Client: Which surface of the target does this nanobody cover?

Consultant: It covers a helix, the neighbouring strands and a basic loop of the ribonuclease P protein component from Flavobacteriaceae. Structures and binding effects here are all computed, not measured.

Client: The target reads: MTQDFPKPEKLKSRKLIGQLFAEGKSISRFPLRLVYMPVVLPPGIRFQVGVSASKRNFRKAVSRNRIKRLLREAYRLNKHILEEGHKGGYAFMLLYQHREMPDFEQVNRKMQQLLHLFLEKEAAAAGVKNTTDDV

The starting nanobody, also numbered sequentially, reads: QVQLVESGGGLVQAGGSLRLSCGASGTTYDILWMGWYRQASGKQRELVASILDNDLTYYADSVKGRFTISRDNAKNTVYLQMNSLKPEDTAVYYCKANLFGPDDSFRYWGQGTQVTVSS

Computed backbone of the complex, before any changes:
């Protein structure tokens, strides 16, 4: 398993980003949120992923760029979680939605939880309804 | 209670222009995404244009170059400038706002405003 984040896996299409926020599904593990939707991607690419930090919560670009770097690093280190259960292509937007500057350990832990939650939601959506609840 | 109020619809001749407005009230949450949908008689509602709080825009191919979306964050208001209107633009136009809270997302619709383009 590689822990890179190469250009073909980066979400940059303005059209796709717009559609993603308009119609995508959303799940969260505070302070992280994932907005996602299925898409057709080039062979060998299962995910195109973007990151975002709030301009309202962080006026300085240096602060937003640091948050984006933390999100990308945490994604790179945890994207292997997605290979265990998923077969299709998705567009992902990862958001940081808190007013306080995070540290990497918090972002990393919540990224793991968020990606596992994604797999649970998509397994359920694939037509397998499990009634075994431990909530 | 969040409310979205549209205005600016009406009857216009082909080639003409209209400007739609949608104001959001009743919330202190950040509205990250605002957009315009339209629904022609007997058809599904379709996204026409949208704008993020950082001014990143999206346009459906059918309206690119003719429609312009903008927003005034101080007023929580989104605008749709519609130029070079065609009869196929006839529809009810709906404003939508998506709020993304810490643990949930909230989607609100306006009541719609009729736009009719005569030939």
């Amino acid at each position: 398993m590689t822990q890179d984040f190469p250009k073909p896996e980066k979400l940059k299409s303005r059209k796709l980003i717009g559609q993603l926020f308009a119609e995508g599904k959303s799940i969260s593990r505070f302070p992280l949120r994932l907005v996602y939707m299925p898409v057709v991607l080039p062979p060998g690419i299962r995910f195109q992923v973007g990151v975002s930090a709030s301009k309202r919560n962080f006026r300085k670009a240096v602060s937003r760029n640091r948050i984006k770097r933390l999100l990308r690093e945490a994604y790179r280190l945890n994207k292997h979680i997605l290979e265990e259960g998923h077969k299709g292509g998705y567009a992902f937007m990862l958001l940081y939605q808190h007013r306080e500057m995070p540290d990497f350990e918090q972002v990393n832990r919540k990224m793991q939880q968020l990606l596992h939650l994604f797999l649970e939601k998509e397994a359920a959506a694939a037509g397998v309804k499990n009634t075994t609840d431990d909530v | 209670q969040v409310q979205l109020v549209e205005s600016g619809g009406g009857l216009v001749q082909a080639g003409g222009s209209l400007r739609l407005s949608c104001g959001a009230s009743g919330t202190t949450y950040d509205i990250l995404w605002m957009g315009w949908y339209r629904q022609a008689s007997g058809k599904q509602r379709e996204l026409v244009a949208s704008i993020l709080d950082n001014d990143l825009t999206y346009y459906a191919d059918s309206v690119k170059g003719r429609f312009t979306i903008s927003r005034d964050n101080a007023k929580n208001t989104v605008y749709l400038q519609m130029n070079s209107l065609k009869p196929e633009d006839t529809a009810v136009y709906y404003c939508k706002a998506n709020l993304f809270g810490p643990d949930d997302s909230f989607r609100y619709w306006g009541q719609g405003t009729q736009v009719t383009v005569s030939s």

Would swapping it for D30F/W33F/D55G/L56M improve our hit?

Consultant: No, the prediction is a lateral change, so the start remains the parent, our best design so far. Binder position 30 loses its salt bridge to target R56, and M56 keeps target I17 but loses R14. Binder F33 adds target G18 to its contacts with F21 and A22. Gains and losses may cancel.

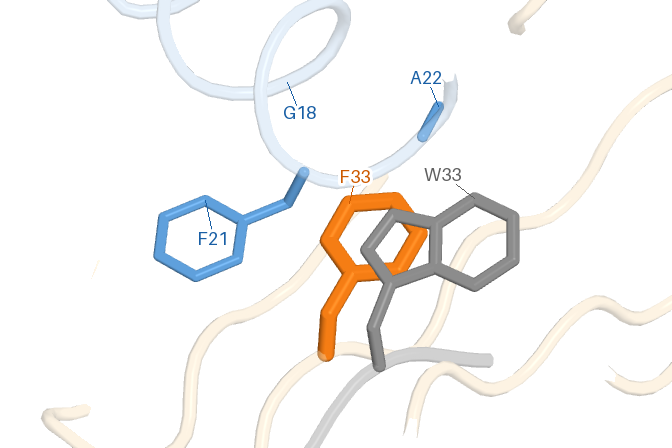
W33F beside target G18, F21 and A22, with the old side chain gray, the new one orange and target residues blue. The close-ups each come from a single predicted structure, whose polar contacts are dashed; only those that persist from model to model count as bonds in the text.

Client: Should L52I be avoided?

Consultant: Not necessarily; it's predicted to be neutral, and the parent stays. Either isomer rests against target F21, which suggests this hydrophobic contact tolerates different branching.

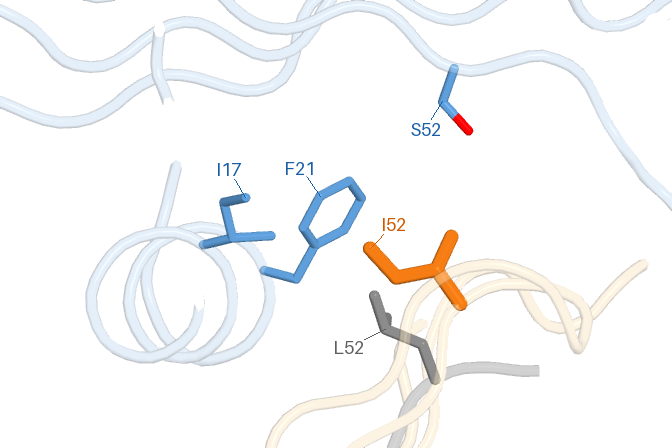
L52I with target I17, F21 and S52.

Client: Compare Y29D/L32P/W33F/R107Y with the parent: which binds more tightly?

Consultant: This candidate, as modelled, and it becomes the parent. Binder P32 joins F33 against target F21, while D29 only grazes target R56. Binder Y107 lies against target A22 and hydrogen-bonds to the E23 backbone, where arginine bonded to G24. Better burial of the helix end may help, but no mutation can be credited alone.

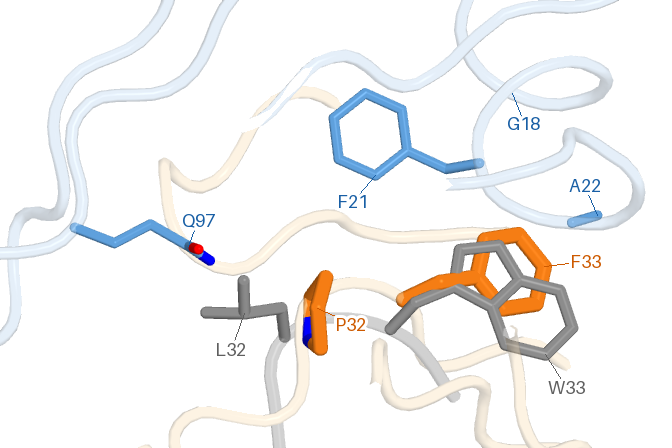
W33F and L32P with target G18, F21, A22 and Q97.

Client: Briefly: T28F/T57Q/Y58W/D103I and binding?

Consultant: They impair it in the prediction. Binder Q57 keeps its backbone hydrogen bond to target R14 but loses the one threonine's side chain made. Binder W58 touches target R14 and K15 just as tyrosine did, and F28 and I103 add hydrophobic bulk that finds little to touch.

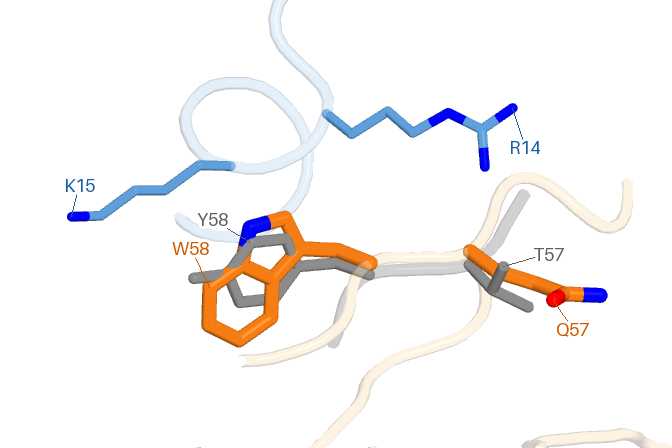
Y58W and T57Q beside target R14 and K15.

Client: Does N98F improve binding, or is it a liability?

Consultant: It's a predicted liability. Binder position 98 trades a hydrogen bond to the target F21 backbone for contact with F21, S26 and V35. Meanwhile, binder F100 loses target F21 and binder D30 loses target R56, so the ring may crowd its neighbours.

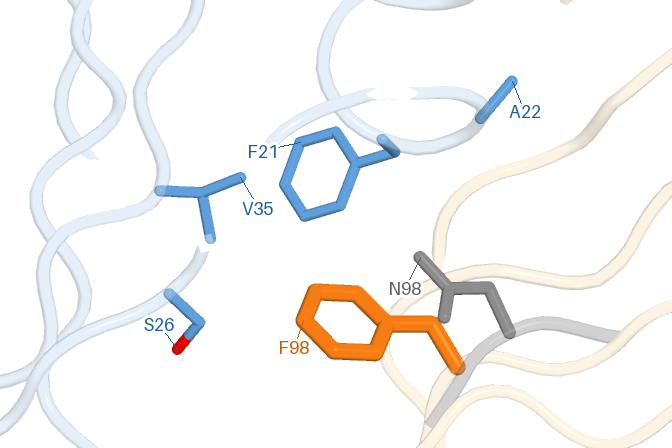
N98F among target F21, A22, S26 and V35.

Client: Is F33M/L56P likely to be harmful?

Consultant: Yes, likely very harmful, and no reliable complex emerges. In the parent, F33 covers target F21 and A22, and L56 covers target R14 and I17. Losing the ring could weaken that cover, or proline could distort CDR2.

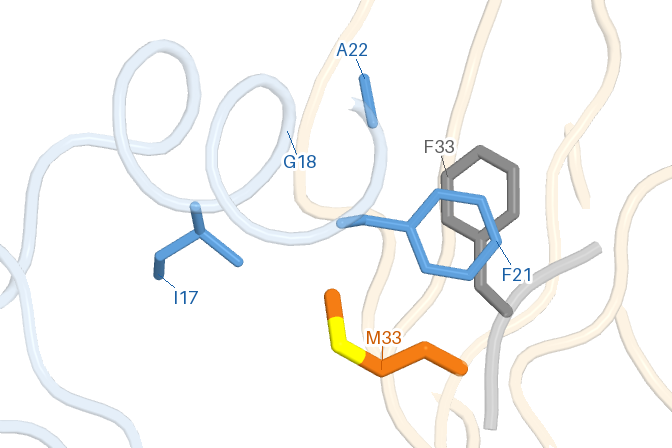
F33M with target I17, G18, F21 and A22.

Client: Would swapping the parent for D30H improve our hit?

Consultant: No, it's a computed setback. Histidine still touches target R56 but, lacking a negative charge, forms no salt bridge. That is the visible difference, though it needn't be the cause.

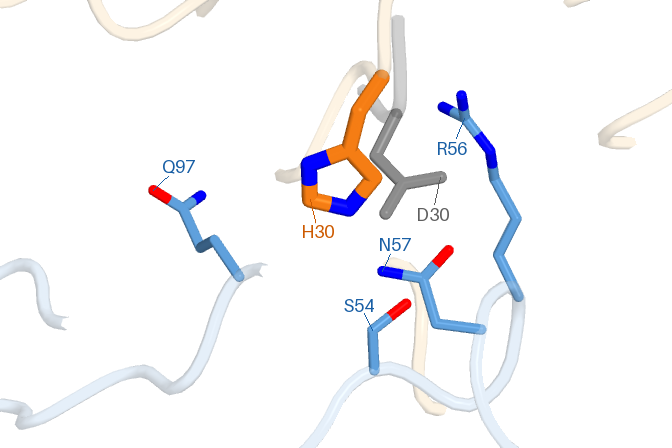
D30H near target S54, R56, N57 and Q97.

Client: Should L56M/N98L be avoided?

Consultant: No, the pair boosts predicted binding and gives us a new parent. Binder M56 keeps leucine's contacts with target R14 and I17. Binder L98 replaces a hydrogen bond with nonpolar contact to target F21, whose backbone now bonds to binder Y107. Leucine may fit where phenylalanine was too bulky, though M56 could contribute too.

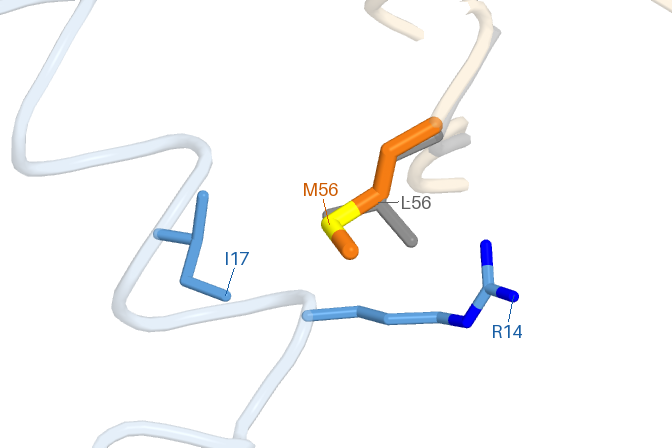
L56M against target R14 and I17.

Client: Which binds more tightly, D30P or the parent?

Consultant: Neither; they look equivalent in the prediction, so D30 stays. Proline touches target R56 without a salt bridge, suggesting that this parent can spare the charge.

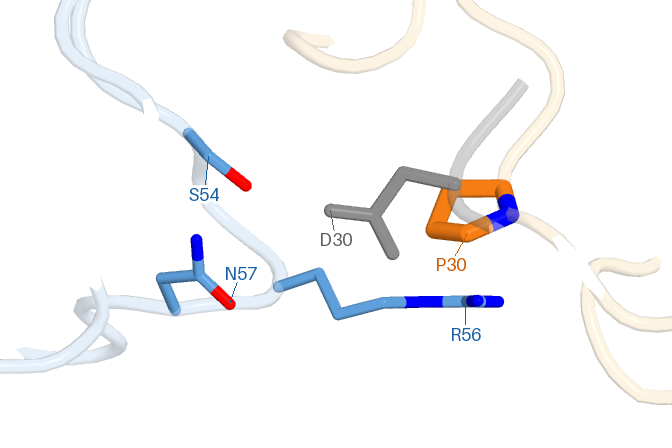
D30P near target S54, R56 and N57.

Client: Briefly: D30S and binding?

Consultant: No appreciable effect is predicted. Serine also keeps contact with target R56 and gives up the salt bridge. Losing the charge therefore seems an incomplete explanation for histidine, although that candidate had a different parent.

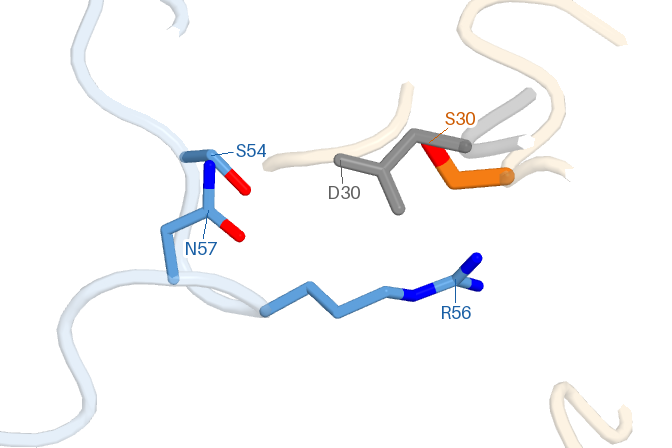
D30S with target S54, R56 and N57.

Client: Does D30E improve binding, or is it a liability?

Consultant: Neither; it's modelled as neutral. Glutamate keeps the charge and touches target R56, yet the longer side chain forms no salt bridge. Binder Y107 also loses its bond to the target E23 backbone, at no evident cost.

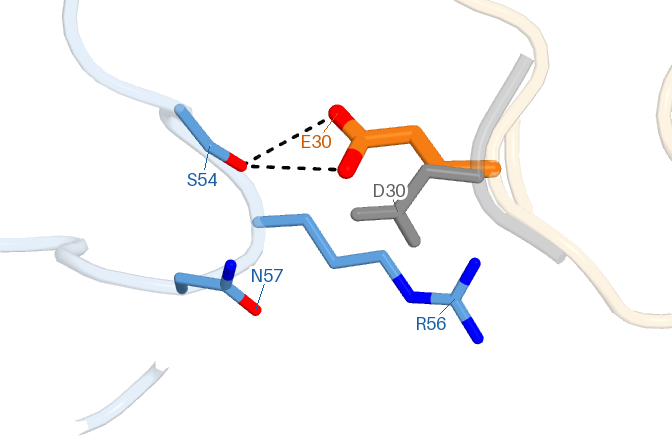
D30E beside target S54, R56 and N57.

Client: Is Y58N likely to be harmful?

Consultant: No, likely beneficial, and this candidate becomes the parent. Tyrosine lay against target R14 and K15; asparagine lets go of K15 but hydrogen-bonds to the R14 backbone. A small polar group seems to suit this spot, even though binder D55 loses a salt bridge to target K55.

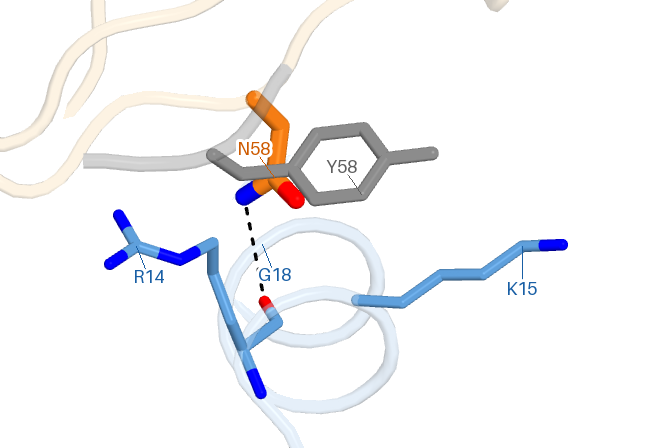
Y58N with target R14, K15 and G18.

Client: Would swapping the parent for F100M improve our hit?

Consultant: No, it's a large predicted setback. Binder F100 sits against target R33, V35 and L95; methionine loses V35 and touches Q97 instead. A flat, rigid ring probably fills this patch better than a flexible chain, and new polar contacts with target K55 and R56 don't compensate.

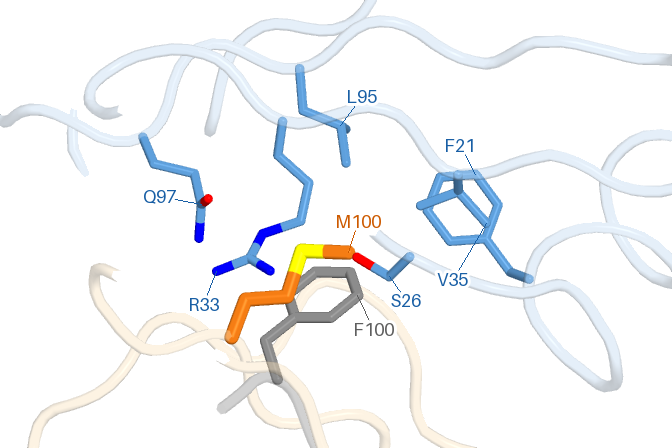
F100M among target F21, S26, R33, V35, L95 and Q97.

Client: Should L52F/K96F/F100Y/P102Y be avoided?

Consultant: Yes, predicted binding drops sharply, with no trustworthy placement of the nanobody. Phenylalanine can't supply binder K96's hydrogen bond to the target A22 backbone. Binder F52 adds bulk by target F21, and Y100 brings a hydroxyl toward nonpolar target V35 and L95. The blame can't be apportioned.

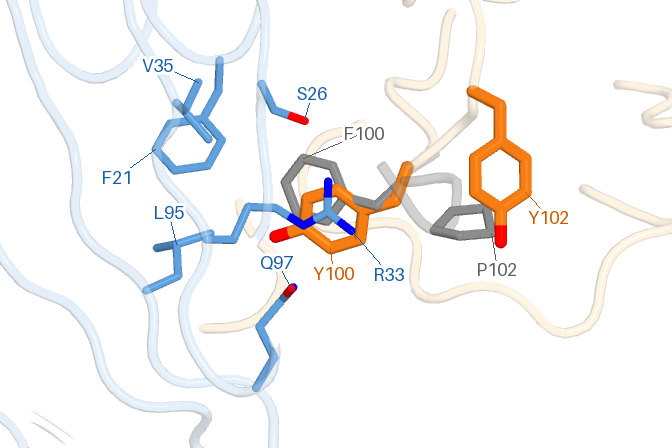
F100Y and P102Y laid onto the parent's pose, with target F21, S26, R33, V35, L95 and Q97.

Client: Compare T57Y/F100D/D104N/Y107M with the parent: which binds more tightly?

Consultant: The parent, by a wide predicted margin; the candidate's pose is too uncertain to read. Binder D100 would put a charge on a largely hydrophobic patch, and M107 lacks the ring and hydroxyl of the tyrosine that engages target F21 through G24. Either could hurt, as could the other mutations.

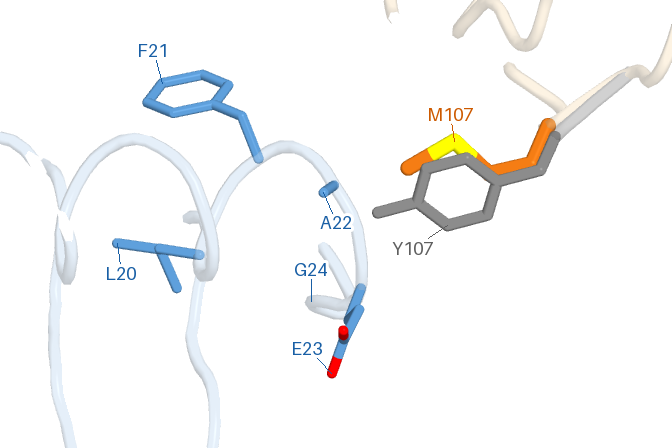
Y107M laid onto the parent's pose, with target L20, F21, A22, E23 and G24.

Client: Briefly: N54R/T57Y and binding?

Consultant: They impair it severely, as computed. Binder Y57 only brushes target R14, losing threonine's backbone hydrogen bond, and neighbouring N58 no longer rests against R14. Binder R54 finds no lasting partner and adds positive charge near a basic target. Either mutation may unsettle CDR2.

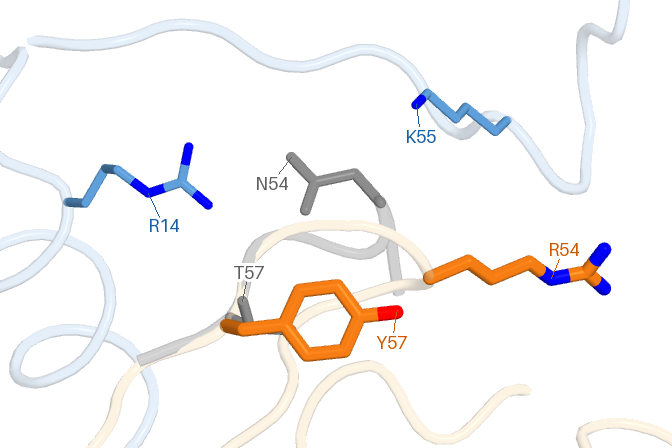
T57Y and N54R with target R14 and K55.

Client: Does P32M/Y107L improve binding, or is it a liability?

Consultant: It's a major predicted liability, and the nanobody shifts. Binder position 32 moves from target F21 to L95, and L107 keeps none of tyrosine's contacts with target F21 through G24. Binder F100 also loses target V35. New contacts from binder D30 to target S54 and K55 apparently can't replace that grip.

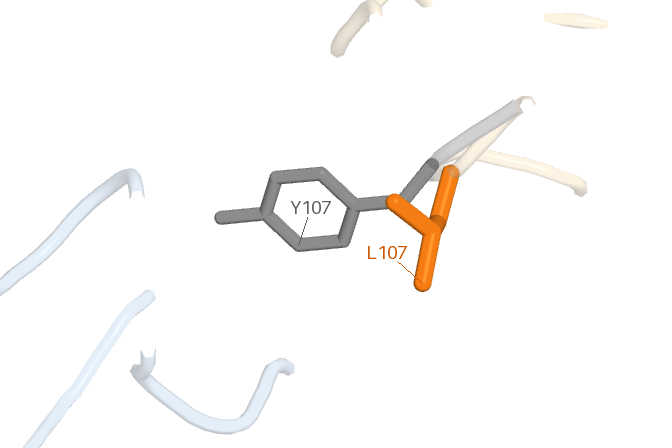
Y107L, with the old binder laid onto the new pose and no target residue close enough to draw.

Client: Which design is best overall?

Consultant: The one carrying Y29D/L32P/W33F/L56M/Y58N/N98L/R107Y. Its predicted binding is far better than the start's, and its interface is modelled with confidence.

Its sequence is: QVQLVESGGGLVQAGGSLRLSCGASGTTDDIPFMGWYRQASGKQRELVASILDNDMTNYADSVKGRFTISRDNAKNTVYLQMNSLKPEDTAVYYCKALLFGPDDSFYYWGQGTQVTVSS

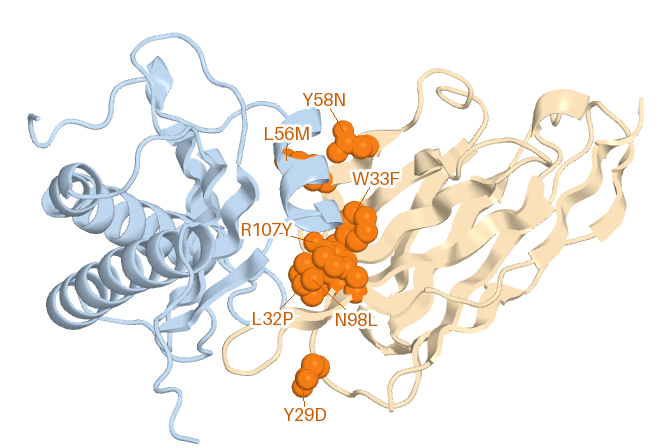
The whole final complex, with the target pale blue, the binder pale orange and side chains that differ from the start as orange spheres.

Client: So what does this target want from a binder?

Consultant: The predictions favor a hydrophobic collar around target F21, made by binder P32, F33, L52 and L98. They favor phenylalanine at binder position 100, against target R33, V35 and L95, with the backbones of binder G101 and D104 bonding to R33. Binder Y107 and K96 supply hydrogen bonds to the backbone at the helix end. Around target R14, the preference is for hydrophobic M56 beside small, polar T57 and N58 in the binder.

Binder position 30 is fairly tolerant, though histidine fares worse. The predictions argue against phenylalanine at binder position 98 and methionine at 100. Replacing T57 or Y107 in the best design, or putting proline at 56, also looks risky, but that evidence comes only from combined mutations.